The starting design is a 118-residue nanobody (VHH) directed at the sulfur reduction protein DsrE from the Asgard group. All structures and binding outcomes described here come from computation, not from experiment.

Target sequence: MEMERVLIIFRKGPYGHINSLEGIRIAQGLLVLDVEADAVFIDDGVFNLVKDQNPTGIGHHSVMGALEAMHRYDIPIFACKQSMQKRGLTIEDIDPALEVKVISLEELSDLLLQAEATIAL

Starting nanobody: QVQLQESGGGLVQPGGSLRLSCAASGSTSSISYMGWYRQVPGKERELVATISKDGDTQFADSARGRFTISRGNAKNTVYLQMNNLKPEDTAVYYCWSFSIRGPRQSTWGQGTQVTVSS

Folding the sequences together gives this model.
């Protein structure tokens, strides 16, 4: 029996928030239960992935640490190419240590079709 | 299933160049990304460069400006051109591929040694 796969969708940016941290906590909990997770950042969610320009900013700094942990746990991190383009972002704006995979809308559709469950934040 | 075969490693002097090649076979139409990682003994494997199906590239900071990555005409081969090599570039270089369709796992080559020594 194949392992269940959950797609966690991050739609909101880092300001004021625990939404991104809550999503990462959920992903970690799924791994404890041997459920595979994928993380995808779309719309304003792509701003969570931008290199930290203000390391003293608690909200964004907290998200960056949580992203690094998610990568360490081997949860794939995807970013919607169209969402980045609309916001003037390129892969150069993202920390390469996170190994983010920039994906097309077609590839995003593949993630959605293969997910047994989705959690949108 | 995807299989990866590296070639092109070797011994080179500082300032020199090498070109690594990796050929993919098997279920290659499912490959979304290919690239290169490297591992120094006693350290974790680290990203060097990746290239997507659409040709978008990403580089580690240590490789940016000195290395380039490309796909061959059939897009089942990836190349890493390494210029201005430094002793710190000494490592085993692994070809890597990733498929979004299917089990979401990385596929690794067997590795090729690159040694930069005066």
């Amino acid at each position: 029996m194949e392992m269940e796969r959950v797609l966690i969708i991050f739609r909101k940016g880092p300001y004021g928030h625990i939404n991104s941290l809550e999503g990462i906590r959920i992903a970690q909990g799924l791994l404890v239960l041997d459920v595979e997770a994928d993380a995808v950042f779309i719309d304003d969610g792509v701003f969570n992935l931008v290199k930290d320009q203000n390391p003293t900013g608690i909200g964004h700094h907290s998200v960056m640490g949580a992203l690094e942990a998610m990568h360490r746990y081997d949860i794939p991190i995807f970013a919607c190419k169209q969402s980045m383009q609309k916001r003037g972002l390129t892969i150069e704006d993202i920390d390469p240590a996170l190994e983010v995979k920039v994906i097309s809308l077609e590839e995003l559709s593949d993630l959605l079709l293969q997910a047994e469950a989705t959690i949108a934040l | 299933q995807v299989q990866l075969q590296e070639s092109g490693g070797g011994l080179v002097q500082p300032g020199g160049s090498l070109r690594l090649s990796c050929a993919a076979s098997g279920s290659t139409s499912s490959i979304s990304y290919m690239g290169w990682y490297r591992q120094v003994p006693g350290k974790e494997r680290e990203l060097v460069a990746t290239i997507s199906k659409d040709g978008d590239t990403q580089f580690a900071d240590s490789a940016r400006g000195r290395f380039t990555i490309s796909r061959g005409n059939a897009k089942n081969t990836v190349y890493l051109q390494m210029n201005n090599l430094k002793p710190e570039d000494t490592a085993v270089y692994y070809c890597w591929s990733f498929s979004i369709r299917g089990p979401r796992q990385s596929t690794w080559g067997q590795g090729t040694q690159v040694t930069v020594s005066s």

Numbering runs sequentially along each chain and follows no antibody scheme. In the modelled complex, CDR3 lies across target strands and a helix: F98 and I100 rest on target F78, while R101 and R104 form salt bridges with target D110 and D38, respectively. Binder Y33, W96 and F98 gather around target K101. In CDR2, D56 pairs with target K81 and Q58 lies against target I91 and P96. Framework Y37 hydrogen-bonds to target E99.

## Candidate 1

The mutations are Y33->F, D54->N and R104->S. Y33 hydrogen-bonds to the backbone of target V102, D54 grazes target K81, and R104 contacts target R5, D38, F78 and L111. Predicted affinity falls relative to the start, and no reliable pose emerges. Serine cannot reproduce arginine's reach or charge, which may contribute.

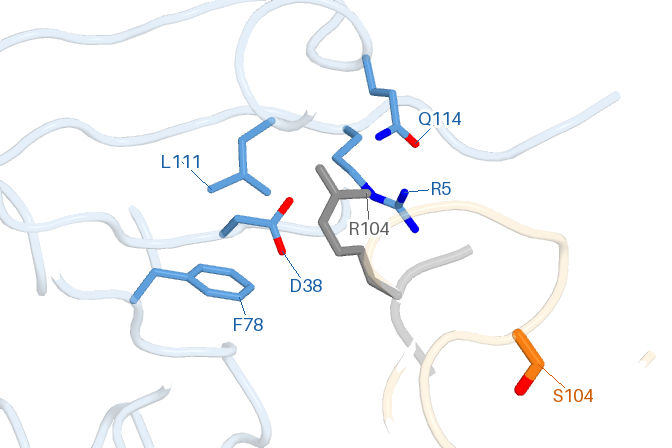
R104->S overlaid on the earlier pose, with the old side chain gray, the new one orange, and target R5, D38, F78, L111 and Q114 blue. Only one of the repeated predictions is pictured each time, with dashes for its possible hydrogen bonds; a bond that most other predictions lack is treated as absent in the text.

## Candidate 2

Y33->F and F98->H alter two rings lying on target K101, and D56->H replaces the partner of target K81. This candidate is predicted to bind far more weakly, and its placement is uncertain. Loss of the salt bridge and a more polar ring beside target F78 are plausible causes.

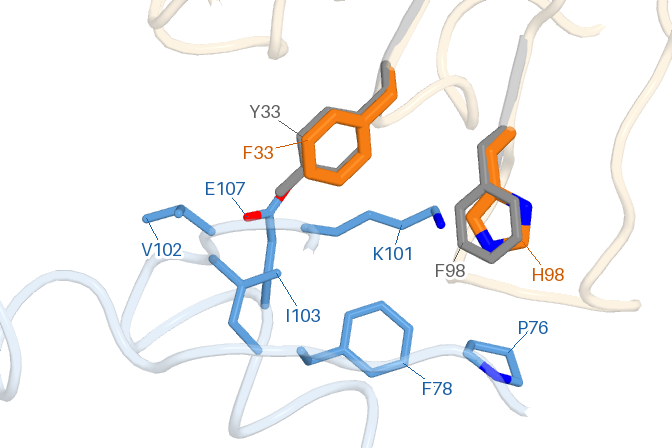
Y33->F and F98->H overlaid on the earlier pose, near target F78, K101 and V102.

## Candidate 3

R101->N, G102->D and P103->I change consecutive CDR3 residues. R101 pairs with target D110, the G102 backbone hydrogen-bonds to target R5 and Q114, and P103 brushes that same arginine. Computed binding goes down sharply, with no dependable pose. A more negative loop may be ill suited to the nearby target aspartates.

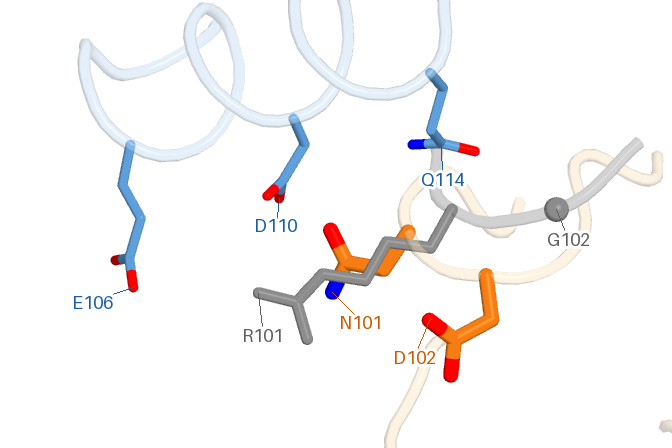
G102->D and R101->N overlaid on the earlier pose, with target E106, D110 and Q114.

## Candidate 4

T57->I changes a CDR2 residue in marginal contact with target I91. Predicted affinity rises greatly, and this becomes the working design. Isoleucine makes equally little contact, but neighboring Q58 gains hydrogen bonds to the backbone of target I91 and I94. The benefit may therefore be indirect, through the seating of CDR2.

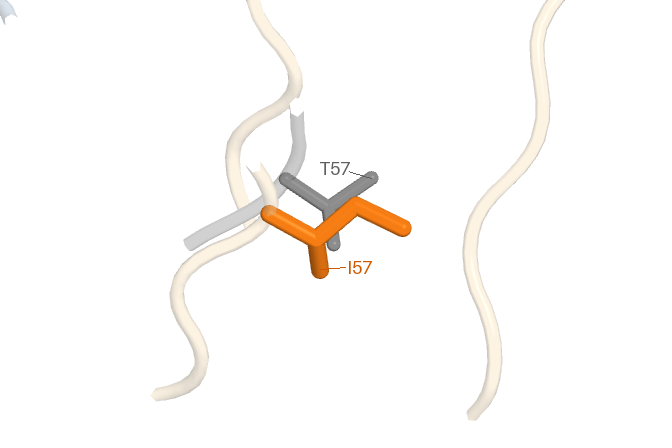
T57->I, with no target residue close enough to be drawn.

## Candidate 5

S32->N, Y33->F and I57->A are combined. S32 and I57 only skim target E107 and I91, respectively, while Y33 engages target K101 and the V102 backbone. The candidate is predicted to bind more tightly, and all three mutations carry forward.

N32 hydrogen-bonds to target E107, and F33 lies against target K101 and I103. Binder D54 gains a salt bridge to target K81, and R101 reaches target Q114. Together these contacts seem to outweigh the lost hydrogen bonds of Y33 and Q58 and the lost contact between I100 and target I103, though no single mutation can be credited.

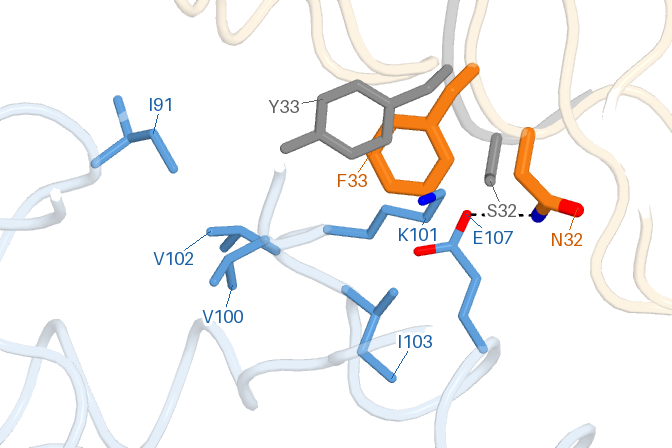
Y33->F and S32->N, with target K101, V102, I103 and E107.

## Candidate 6

D54->Y replaces the acid paired with target K81, F59->L changes a residue at the edge of target P96, and G102->Y alters one whose backbone bonds to target Q114. The set is predicted to be strongly deleterious, and no trustworthy pose is found. Lost charge pairing or crowding by the tyrosines could be responsible.

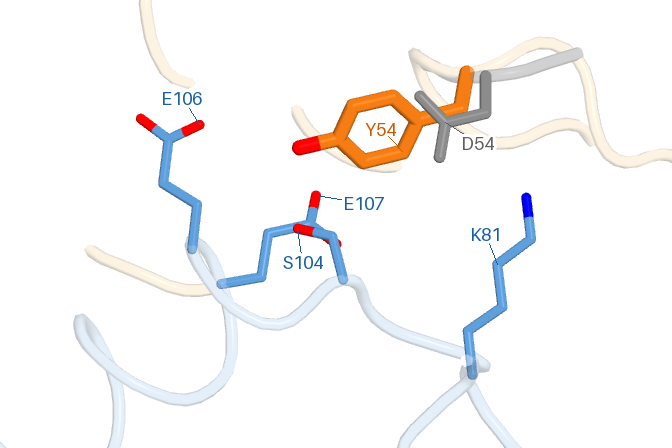
D54->Y overlaid on the earlier pose, with target K81, S104, E106 and E107.

## Candidate 7

D54->E lengthens the acid facing target K81. Predicted affinity is essentially unchanged, so the working design keeps D54. Glutamate preserves the salt bridge, suggesting that this pairing tolerates either length.

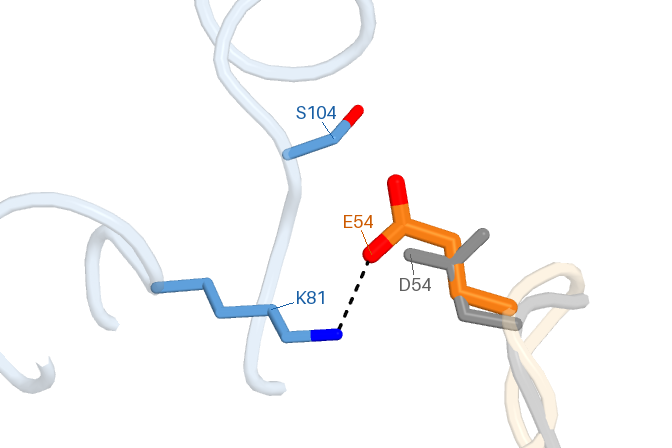
D54->E, with target K81 and S104.

## Candidate 8

This candidate carries F33->V, F98->W and G102->T. F33 covers target K101 and I103, F98 meets target P76, F78 and K101, and the G102 backbone bonds to target Q114. Predicted affinity is much lower. The nanobody adopts another pose, with V33 on target Y15 and W98 on target Y15, F47 and P55. The altered side-chain sizes may no longer fit the original site.

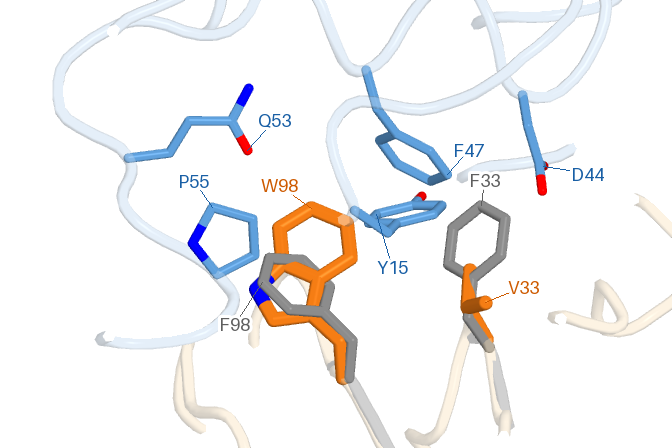
F98->W and F33->V, with the old binder overlaid on the new pose near target Y15, F47 and P55.

## Candidate 9

A57->G removes a methyl group from a residue that scarcely reaches target I91. The mutation is predicted to be neutral and is not kept. Glycine has the same marginal contact, so the methyl probably adds little.

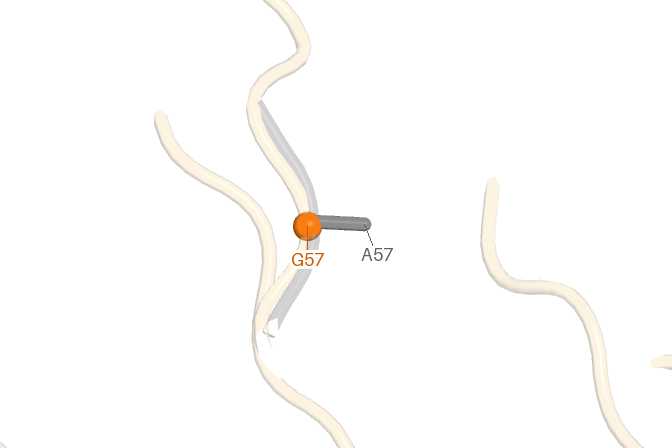
A57->G, with no target residue near enough to appear.

## Candidate 10

F33->Y restores a hydroxyl beside target K101 and I103, while R101->I and R104->Q replace the arginines paired with target D110 and D38. Predicted affinity falls steeply, leaving no well-defined pose. Since tyrosine was accommodated in the starting complex, removal of the salt bridges is the likelier cause.

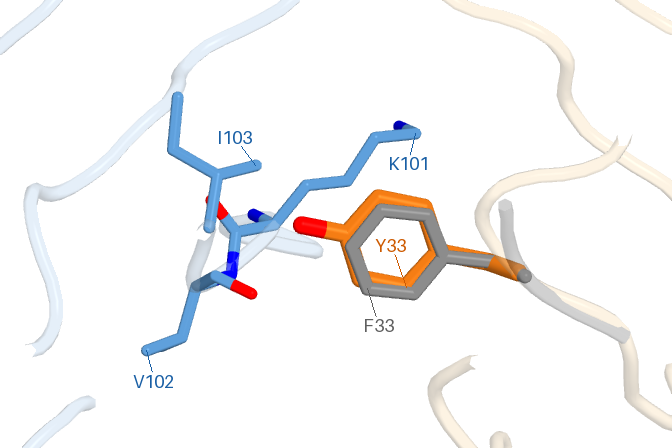
F33->Y overlaid on the earlier pose, with target K101, V102 and I103.

## Candidate 11

F59->L, G102->S and Q105->R are introduced together. F59 grazes target P96, the G102 backbone bonds to target Q114, and Q105 has no stable partner. Computed binding goes up, making this the working design.

L59 remains peripheral, and S102 loses the backbone bond. R105 forms a salt bridge with target D38, hydrogen-bonds to target Q114 and takes over from R104 against target R5. Its polar contacts plausibly offset the nearby like charge.

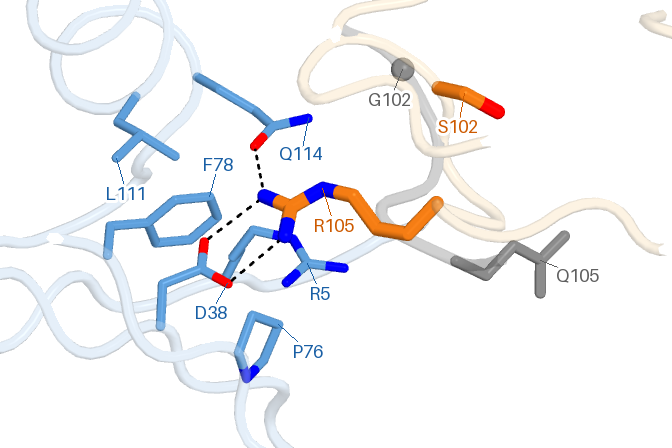
Q105->R and G102->S, with target R5, D38, F78 and Q114.

## Candidate 12

S102->D places an acid at a position in slight contact with target Q114. The nanobody is predicted to bind much more weakly. Its pose changes, and D102 finds no lasting partner. Aspartate may be repelled by the acids that CDR3 engages, which would also fit candidate 3.

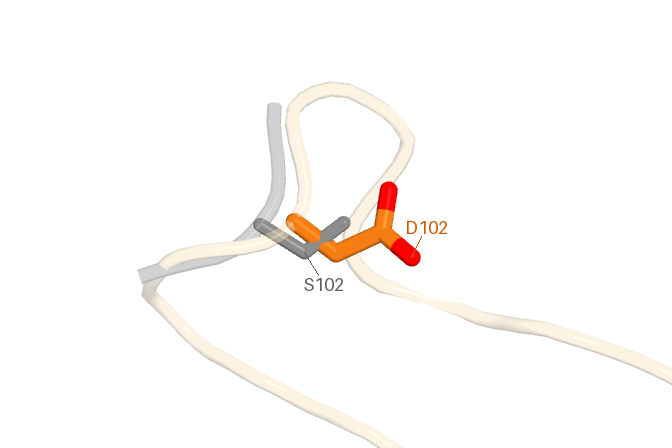
S102->D, with the old binder overlaid on the new pose and no target residue close enough to be drawn.

## Candidate 13

K53->R exchanges basic residues at a CDR2 position that just reaches target E107. Computed binding holds about level, and K53 stays. Arginine makes no persistent contact, consistent with a peripheral position.

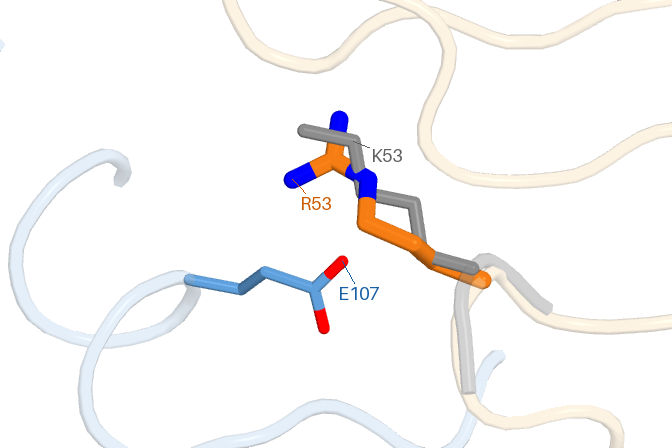
K53->R, with target E107.

## Candidate 14

W96->M, I100->T and R105->Y all lie in CDR3. W96 rests on target K101, I100 on target F78, E107, D110 and L111, and R105 pairs with target D38. Predicted affinity is far lower, and the complex cannot be placed with confidence. Reduced nonpolar packing and the missing positive charge may both contribute.

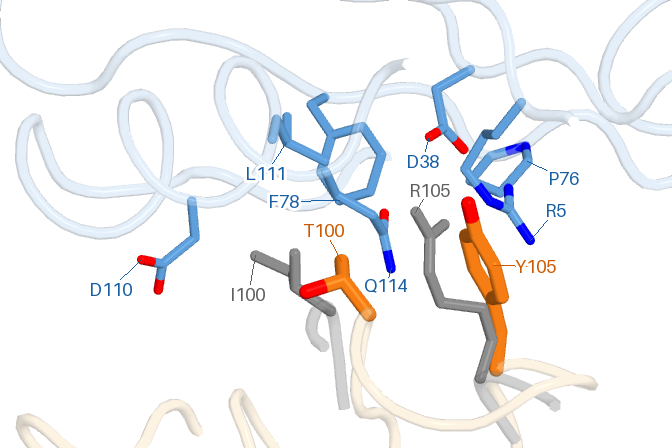
R105->Y and I100->T overlaid on the earlier pose, with target R5, D38, F78, D110 and L111.

## Candidate 15

R105->Q reverts only the arginine that contacts target R5, D38 and Q114. The reversion is predicted to be deleterious, so R105 is retained. Glutamine makes no stable contact, and R104 settles against target R5 and D38, apparently without fully compensating. This comparison supports a role for R105 in the gain of candidate 11.

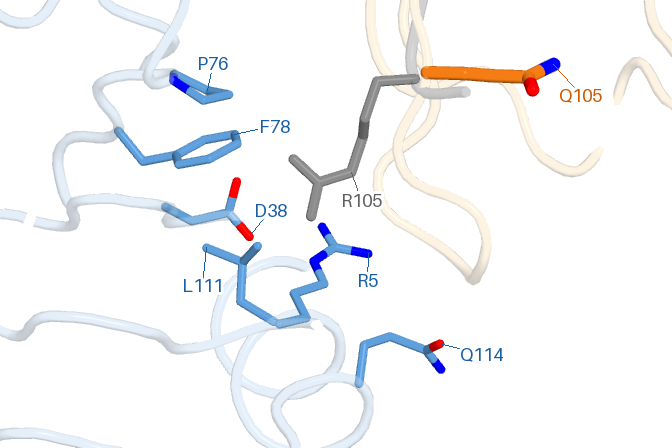
R105->Q, with target R5, D38, F78 and Q114.

## Candidate 16

D54->L and L59->M change residues now only lightly touching target K81 and P96, and R101->Q replaces the partner of target D110. Computed binding goes down markedly. In a different pose, L54, M59 and Q101 merely brush target R87, H17 and G88, respectively. Loss of the salt bridge is a likely contributor, although it is not tested alone.

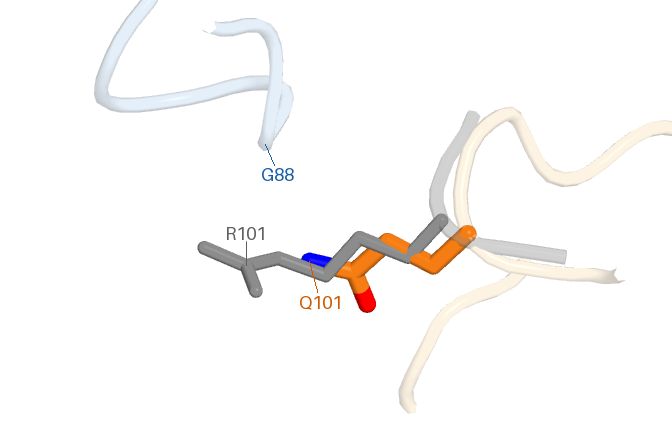
R101->Q, with the old binder overlaid on the new pose near target G88.

## Final design and target preferences

The best design is candidate 11, which is predicted to bind far more tightly than the start. It carries S32->N, Y33->F, T57->A, F59->L, G102->S and Q105->R, and its interface is modelled with confidence.

Final nanobody: QVQLQESGGGLVQPGGSLRLSCAASGSTSSINFMGWYRQVPGKERELVATISKDGDAQLADSARGRFTISRGNAKNTVYLQMNNLKPEDTAVYYCWSFSIRSPRRSTWGQGTQVTVSS

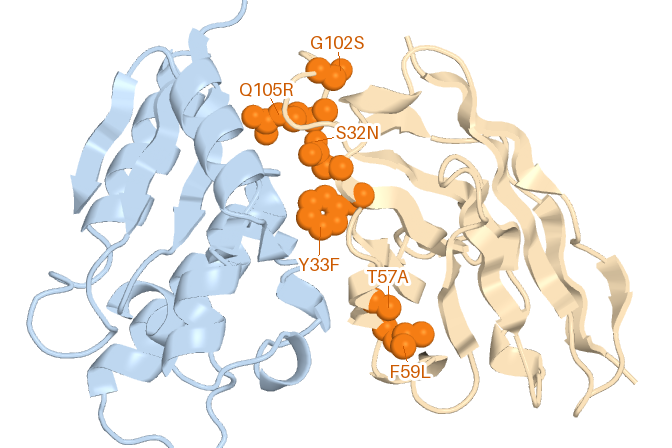
The final complex, with the target pale blue, the binder pale orange and side chains that differ from the start shown as orange spheres.

The predictions favor a nonpolar center, with aromatic binder residues F33, W96 and F98 around target K101, and aliphatic I100 against target F78 and L111. Around it they favor complementary polar groups: binder R101 with target D110, R105 with target D38 and Q114, D56 with target K81, N32 with target E107, and Y37 with target E99. Of these, only R105 is supported by a single mutation. The rest are inferred from contacts and combined changes.

The binder's periphery is more permissive, accepting lysine or arginine at 53, either acid at 54, and alanine or glycine at 57. It can still matter, since isoleucine at 57 is strongly favored over the original threonine.

The predictions argue against aspartate at 102, where small, uncharged glycine and serine are accommodated. They also disfavor combinations that put larger residues there, reshape the nonpolar center or strip CDR3 of its arginines.